# A nanobody against a CpXC domain-containing protein

The target was a CpXC domain-containing protein from Thermococcus sp. 21S7.

Target sequence: MSSSFVECKILSIKVPVKCLKCGNTFEVDAWIADEQTTEIKDMGPEVQRIIEYDGECPKCGNHLYFEIYSWEYPPGFLEEIEIDHKEGIDFT

Starting nanobody, numbered sequentially like the target: EVKLVESGGGLVQPGGSLRLSCAASGSIRLMFSGGWYRQTPGKQRDLVADITLFGSTNYGDSVKGRFTISRDNTKNTVYLQMNSLKPEDTAVYYCYGEFLGGETYWGQGTQVTVSS

The predicted pose of the binder on its target:
């Protein structure tokens, strides 16, 4: 391999959720949809990640969707977590 | 509500090893970061180690190379492997976790004593 690239790394993350239609609680396999450095600051990079899920409740078929944003700064420390958008679910 | 339970502390001789565990129980929530601080009487809590859901780690300068933090995302559990222990590592070790919803929880602490 004559060169290296950095690719967007897709990781599966188990996220506990509750379906708002039927009340079922379960884990979904969300993924990291994006990872990027948003700024380089005094103690290193600030890294933003987006965790997404789009699927259906296994019990009732209700549509479930969410986007969660996180910012890590400095490395090893979670600076902020934001639930940007969700449909049909709540987090347990 | 989430409850954090530390285990693995105790008395060990200089040069020895201990493994601390911090397990979340109660309501199931995704832990975005977790880690350990330590405190000696009369002093502020000092960072020992922190790990994010994504595997990024940070260590206090005095423990780099001797301590290793890890996590099991399927169990919301964080581990601290402490090798080559020194008397200056003697402290109460507190785990903490930051969870989805923005809530941060602290354990009650476990004593680690390194003495001959």
């Amino acid at each position: 391999m004559s060169s290296s690239f950095v690719e967007c790394k897709i990781l599966s993350i188990k996220v506990p959720v509750k379906c708002l239609k039927c009340g079922n609680t379960f884990e979904v396999d969300a993924w990291i949809a994006d990872e990027q450095t948003t700024e380089i600051k005094d103690m290193g990079p600030e890294v933003q990640r987006i965790i997404e899920y789009d699927g259906e409740c296994p019990k009732c078929g209700n549509h479930l969707y969410f986007e969660i944003y996180s910012w890590e700064y400095p490395p090893g420390f979670l600076e902020e977590i934001e639930i940007d958008h969700k449909e049909g679910i709540d987090f347990t | 509500e989430v409850k954090l339970v530390e285990s693995g502390g105790g008395l060990v001789q200089p040069g020895g090893s201990l493994r601390l565990s911090c397990a979340a129980s109660g309501s199931i929530r995704l832990m975005f970061s977790g880690g350990w601080y330590r405190q000696t009487p009369g002093k502020q809590r000092d960072l020992v180690a922190d790990i994010t859901l994504f595997g990024s780690t940070n260590y206090g300068d005095s423990v780099k190379g001797r301590f290793t933090i890890s996590r099991d995302n399927t169990k919301n559990t964080v581990y601290l492997q402490m090798n080559s222990l020194k008397p200056e590592d003697t402290a109460v070790y507190y785990c903490y976790g930051e969870f989805l919803g923005g809530e941060t929880y602290w354990g009650q602490g476990t004593q680690v004593t390194v003495s001959s």

The structures and binding effects here all came from computation, and experiments might tell a different story.

## CDR1 and its neighbours

Let's begin with I28Y/N58S, in CDR1 and CDR2, which was predicted to bind worse than the starting design. Binder I28 had rested against target P16 and made a backbone hydrogen bond to T92, while binder N58 lay against target F77. The mutant could not be placed reliably, so what became of those contacts was unclear.

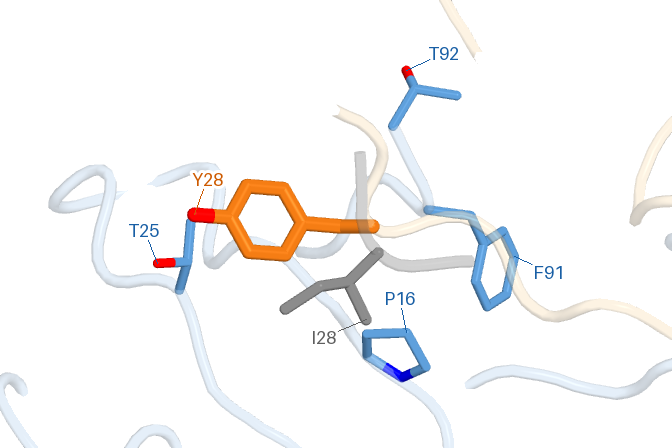
I28Y near target P16, F91 and T92, with the old side chain gray, the new one orange and target residues blue. Only one of the repeated predictions is pictured each time, with dashes for its possible hydrogen bonds; the discussion ignores those that don't recur across predictions.

F32L/D50N, again in CDR1 and CDR2, was predicted to stabilize the complex and became the best design so far. Binder F32 had reached target I51, I68, L78 and I81; leucine kept only I81, and binder L100 lost target I83. But N50 stayed against target F77 and added a hydrogen bond to the G76 backbone. An amide can donate such a bond where a carboxylate cannot, which may have outweighed the losses.

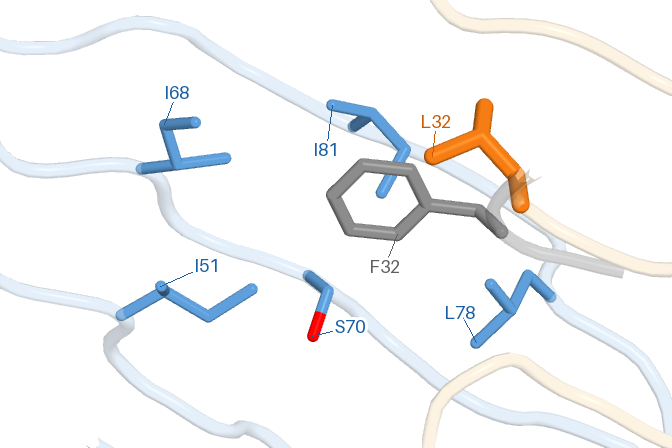
F32L with target I51, I68, L78 and I81.

With R29Q/L30I, both in CDR1, we had a mutant expected to be a much weaker binder. R29 had only grazed target P16 and T92, and L30 the target strand from I13 to P16. No trustworthy pose emerged, and such light contacts did not explain the drop.

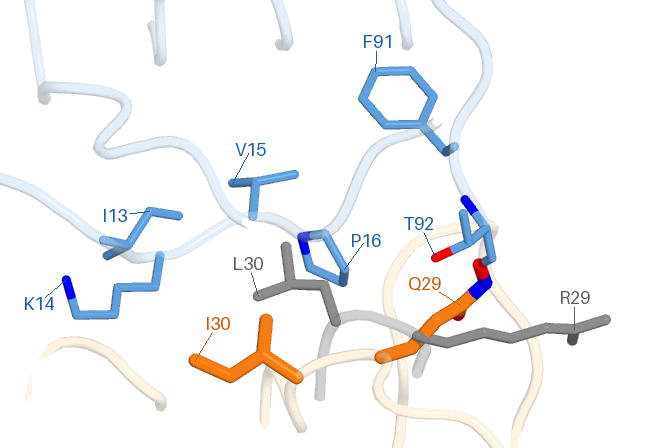
R29Q/L30I beside target I13 to P16, F91 and T92.

L32T/S56L was predicted to destabilize the complex greatly. Threonine still met target I81, but in CDR2 leucine merely leaned on target E72, where serine had made a hydrogen bond. Binder T52 also lost target G76, although L100 regained I83. Leaving a carboxylate without its polar partner was one plausible cost.

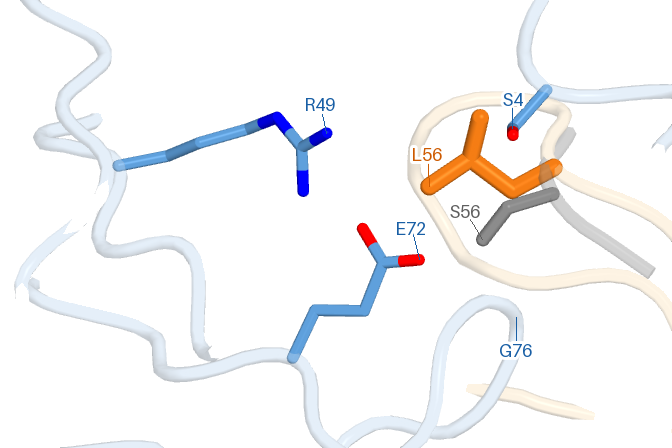
S56L with target R49, E72 and G76.

Next came L32F/E98Q, in CDR1 and CDR3, which was predicted to be damaging. The restored phenylalanine added target L78 to I81. Binder E98 had only skimmed L78, whereas glutamine lay against target F77 and L78 and hydrogen-bonded to the L78 backbone. Binder L100 gained contacts too. However, binder L47 and N50 both left F77, and N50 still touched target G76 but lost its hydrogen bond, perhaps cancelling those gains.

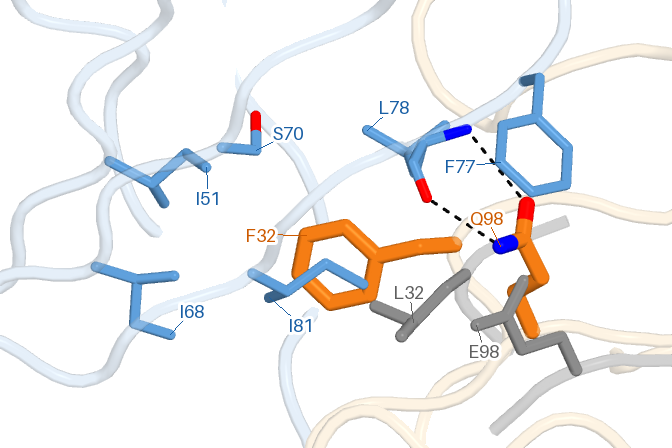
L32F/E98Q among target I51, I68, F77, L78 and I81.

## The CDR2 tip and the flanking loops

F54W/S56T, both in CDR2, was predicted to bind far worse. Binder F54 had nestled among target I13, I32, R49, I51, S70 and L78, a largely hydrophobic pocket, with binder S56 bonded to target E72 nearby. The mutant's pose was uncertain. Both replacements were bulkier, and either might have crowded the site.

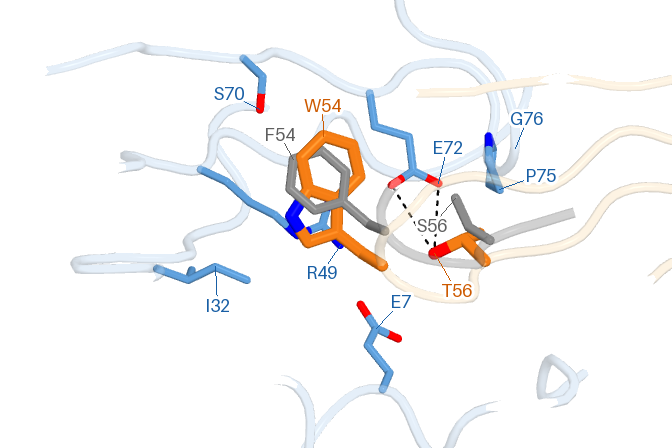
F54W/S56T with target I32, R49, S70 and E72.

Back in CDR1, I28Y/L30F was expected to be a much weaker binder. Tyrosine brushed target P16 and T92 as lightly as isoleucine had, while F30 settled against target V15 and P16, which leucine had only skirted. That closer contact offered no explanation for the outcome.

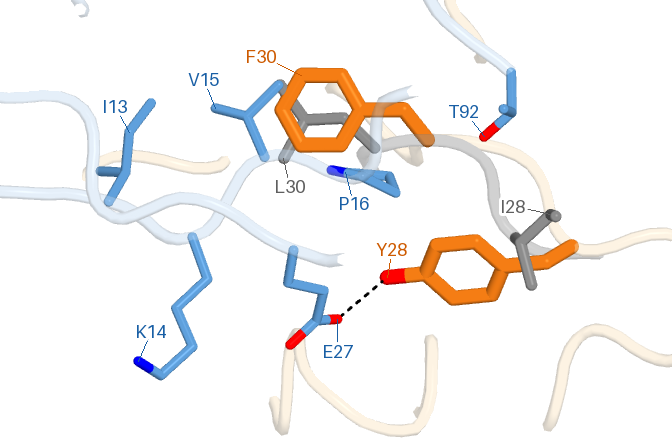
I28Y/L30F near target V15, P16 and T92.

For F54I/L100I, in CDR2 and CDR3, the prediction was a sharply destabilized complex. Binder F54 had occupied the pocket and L100 had touched target F91; the mutant gave no dependable arrangement. A short, branched isoleucine may have been a poor substitute for the flat ring at 54.

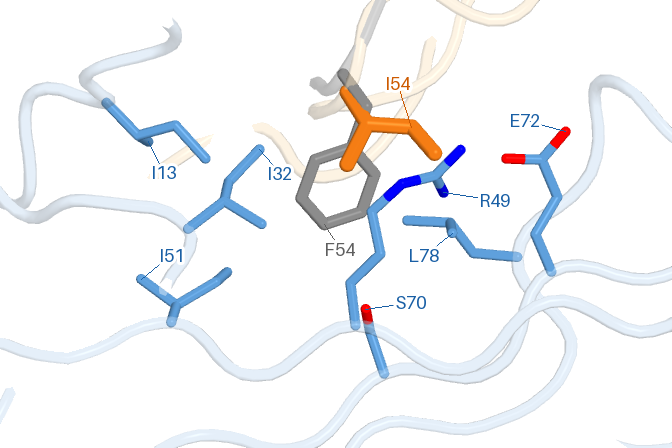
F54I laid onto the earlier design's pose, with target I13, I32, R49, I51 and L78.

The CDR2 pair L53S/S56N was predicted to be highly damaging. Binder L53 had covered target I13 and L78, and S56 had bonded to target E72. With the new pose unresolved, we could only infer that serine offered too little hydrophobic surface at 53, or that asparagine fitted badly at 56.

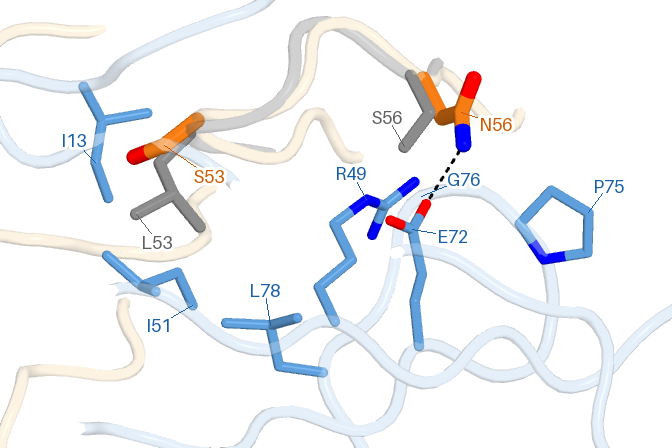
L53S/S56N with target I13, E72 and L78.

F54L/S56E was also predicted to bind far worse, and its placement was unreliable. It removed the binder's ring from the pocket and replaced the hydroxyl facing target E72 with a negative charge. Poorer filling and charge repulsion were both reasonable suspects.

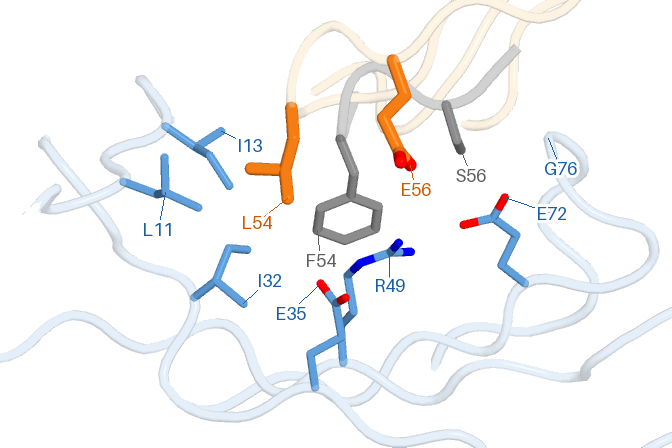
F54L/S56E with target I13, I32, R49 and E72.

L32R/F54M was predicted to destabilize the complex severely. Binder L32 had sat against target I81, an unpromising neighbour for a charged arginine, and flexible methionine may not have filled the pocket as F54 had. The pose was too doubtful to test either idea.

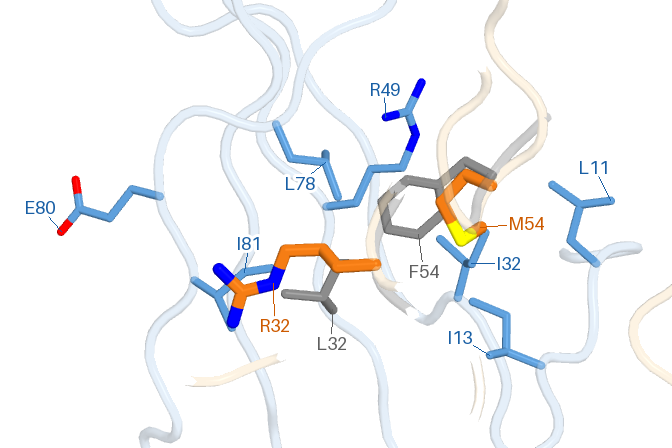
L32R/F54M laid onto the earlier design's pose, with target I13, I32, L78 and I81.

At the same positions, L32I/F54W was expected to be a much weaker binder. Isoleucine kept a hydrophobic side chain where L32 had met target I81, yet again no clear pose formed. Tryptophan's double ring may have been too large for the pocket, though it was never tried alone.

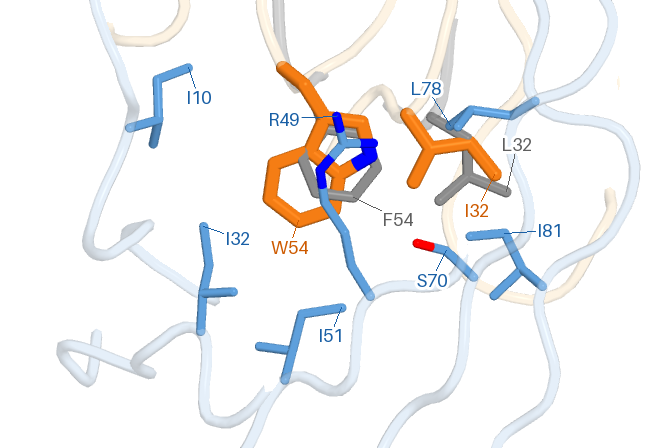
L32I/F54W with target I32, R49, I51 and I81.

## CDR3 and the target's hydrophobic face

In CDR3, E98W/L100G was predicted to be very damaging. Binder E98 had made glancing contact with target L78, and L100 had rested on target F91. The mutant could not be positioned with confidence. Glycine removed a hydrophobic side chain and could have loosened the loop, while tryptophan added considerable bulk.

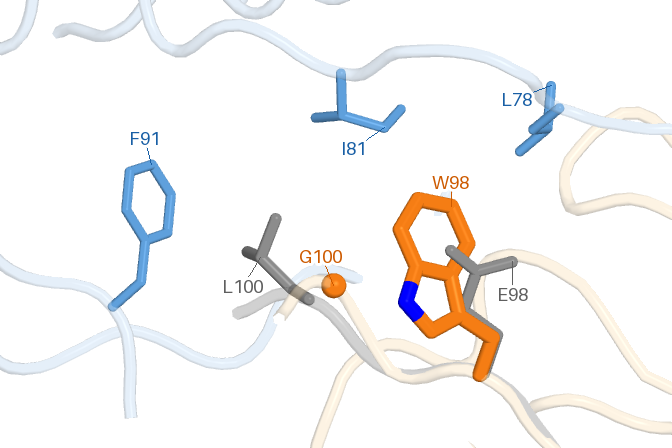
E98W/L100G laid onto the earlier design's pose, with target L78, I81 and F91.

L53V/L100I, in CDR2 and CDR3, was predicted to be advantageous and became the best design so far. Valine kept target I13 but gave up L78, which binder S33 now touched, and binder F54 lost target S70. I100 retained target F91 and also reached I68, perhaps because its branching suited that hydrophobic surface. This suggested that F54I had been the larger problem in F54I/L100I.

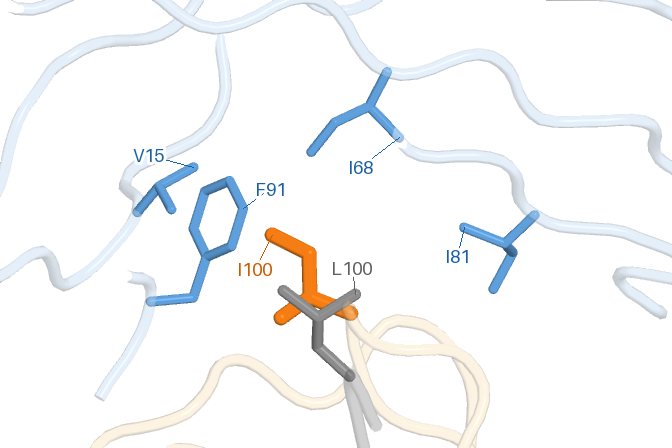
L100I with target V15, I68, I81 and F91.

## CDR2 and the target's P74 to L78 stretch

F54Y/N58L, both in CDR2, was predicted to bind better, and it took over as the best design so far. Tyrosine kept phenylalanine's contacts with target I32, R49 and L78, exchanged I51 for I13, and hydrogen-bonded to S70. It seemed to preserve the ring's fit while satisfying a polar group in the pocket.

Binder L58 lay against target G76, giving up asparagine's contact with F77 and its hydrogen bond to the P75 backbone. Elsewhere, binder Y96 replaced L47 against F77, E98 closed on target L78, and I100 reached V15. Neither mutation could claim the credit alone.

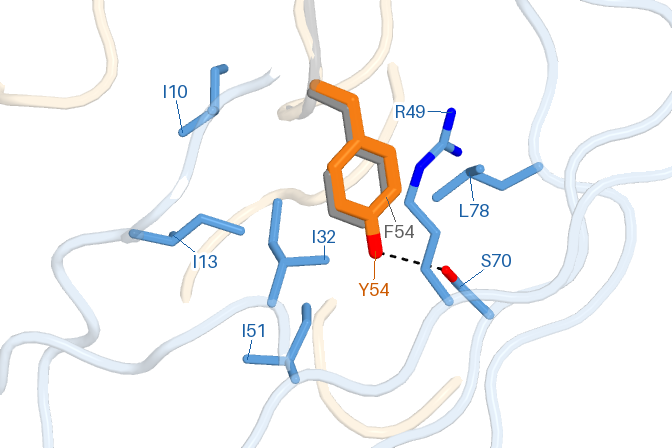
F54Y among target I13, I32, R49, S70 and L78.

Reverting two CDR2 positions with N50D/L58N was predicted to destabilize the complex greatly. Aspartate touched target G76 but lost asparagine's backbone hydrogen bond and its contact with F77. N58 only grazed target P74 to G76, where leucine had sat against G76, and binder T52 traded target F77 for E72. The result fitted the idea that position 50 needed a hydrogen-bond donor.

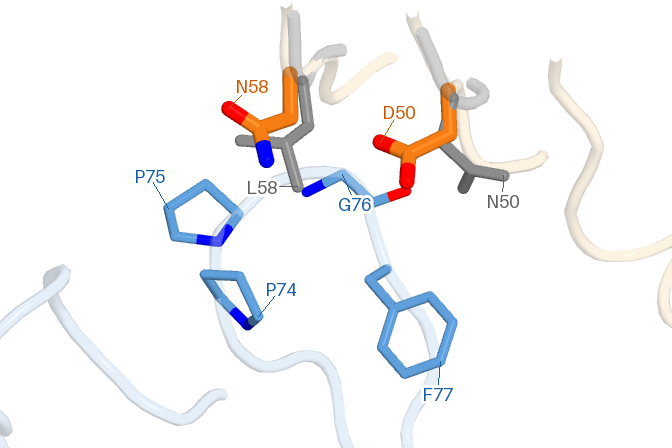
N50D/L58N beside target P74, P75, G76 and F77.

G55F/E98F, in CDR2 and CDR3, was expected to be a weaker binder. Neither glycine nor phenylalanine at 55 made a lasting contact with the target. F98 kept glutamate's contact with target I81 but lost L78, and binder I100 lost target V15. The added rings apparently brought bulk without useful packing.

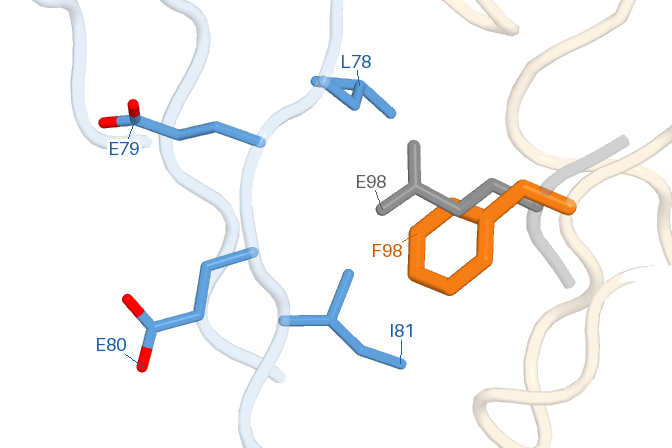
E98F beside target L78 to I81.

## What the target wanted

The best design overall was the one reached with F54Y/N58L. It carried F32L/D50N/L53V/F54Y/N58L/L100I and was predicted to bind far better than the start, with a confidently modelled interface.

Final sequence: EVKLVESGGGLVQPGGSLRLSCAASGSIRLMLSGGWYRQTPGKQRDLVANITVYGSTLYGDSVKGRFTISRDNTKNTVYLQMNSLKPEDTAVYYCYGEFIGGETYWGQGTQVTVSS

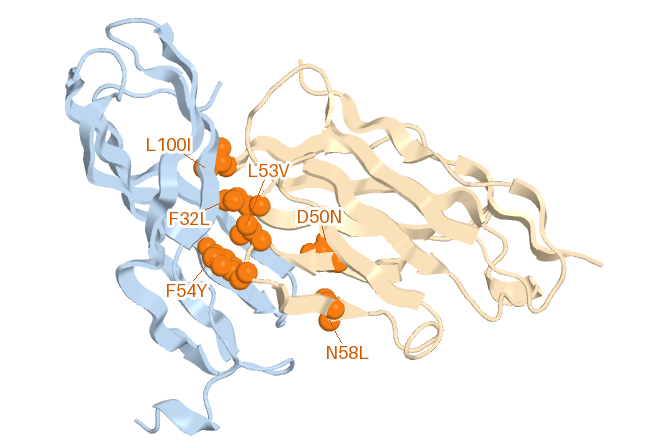
The final complex, with the target pale blue, the binder pale orange and side chains that differ from the start as orange spheres.

So what should we take away? Mutations came in pairs, so each preference remained an inference. In CDR2, the predictions favored a single aromatic ring at binder 54, ideally tyrosine, in the pocket of target I13, I32, R49, L78 and S70. They favored a small hydroxyl, S56, facing target E72, and an amide, N50, bonded to the target G76 backbone beside F77.

Around that polar core, they favored medium-sized aliphatic side chains on the binder: L32 against target I51 and I81, V53 against I13, L58 against G76, and I100 against V15, I68 and F91. Binder E98 was best retained beside target L78 and I81.

The predictions argued against tryptophan or non-aromatic residues at binder 54, replacing S56, aspartate at 50, polar residues at 32 or 53, and large rings at 98. Every mutant touching binder 28 to 30 was also predicted to bind worse, so even light contacts deserved caution.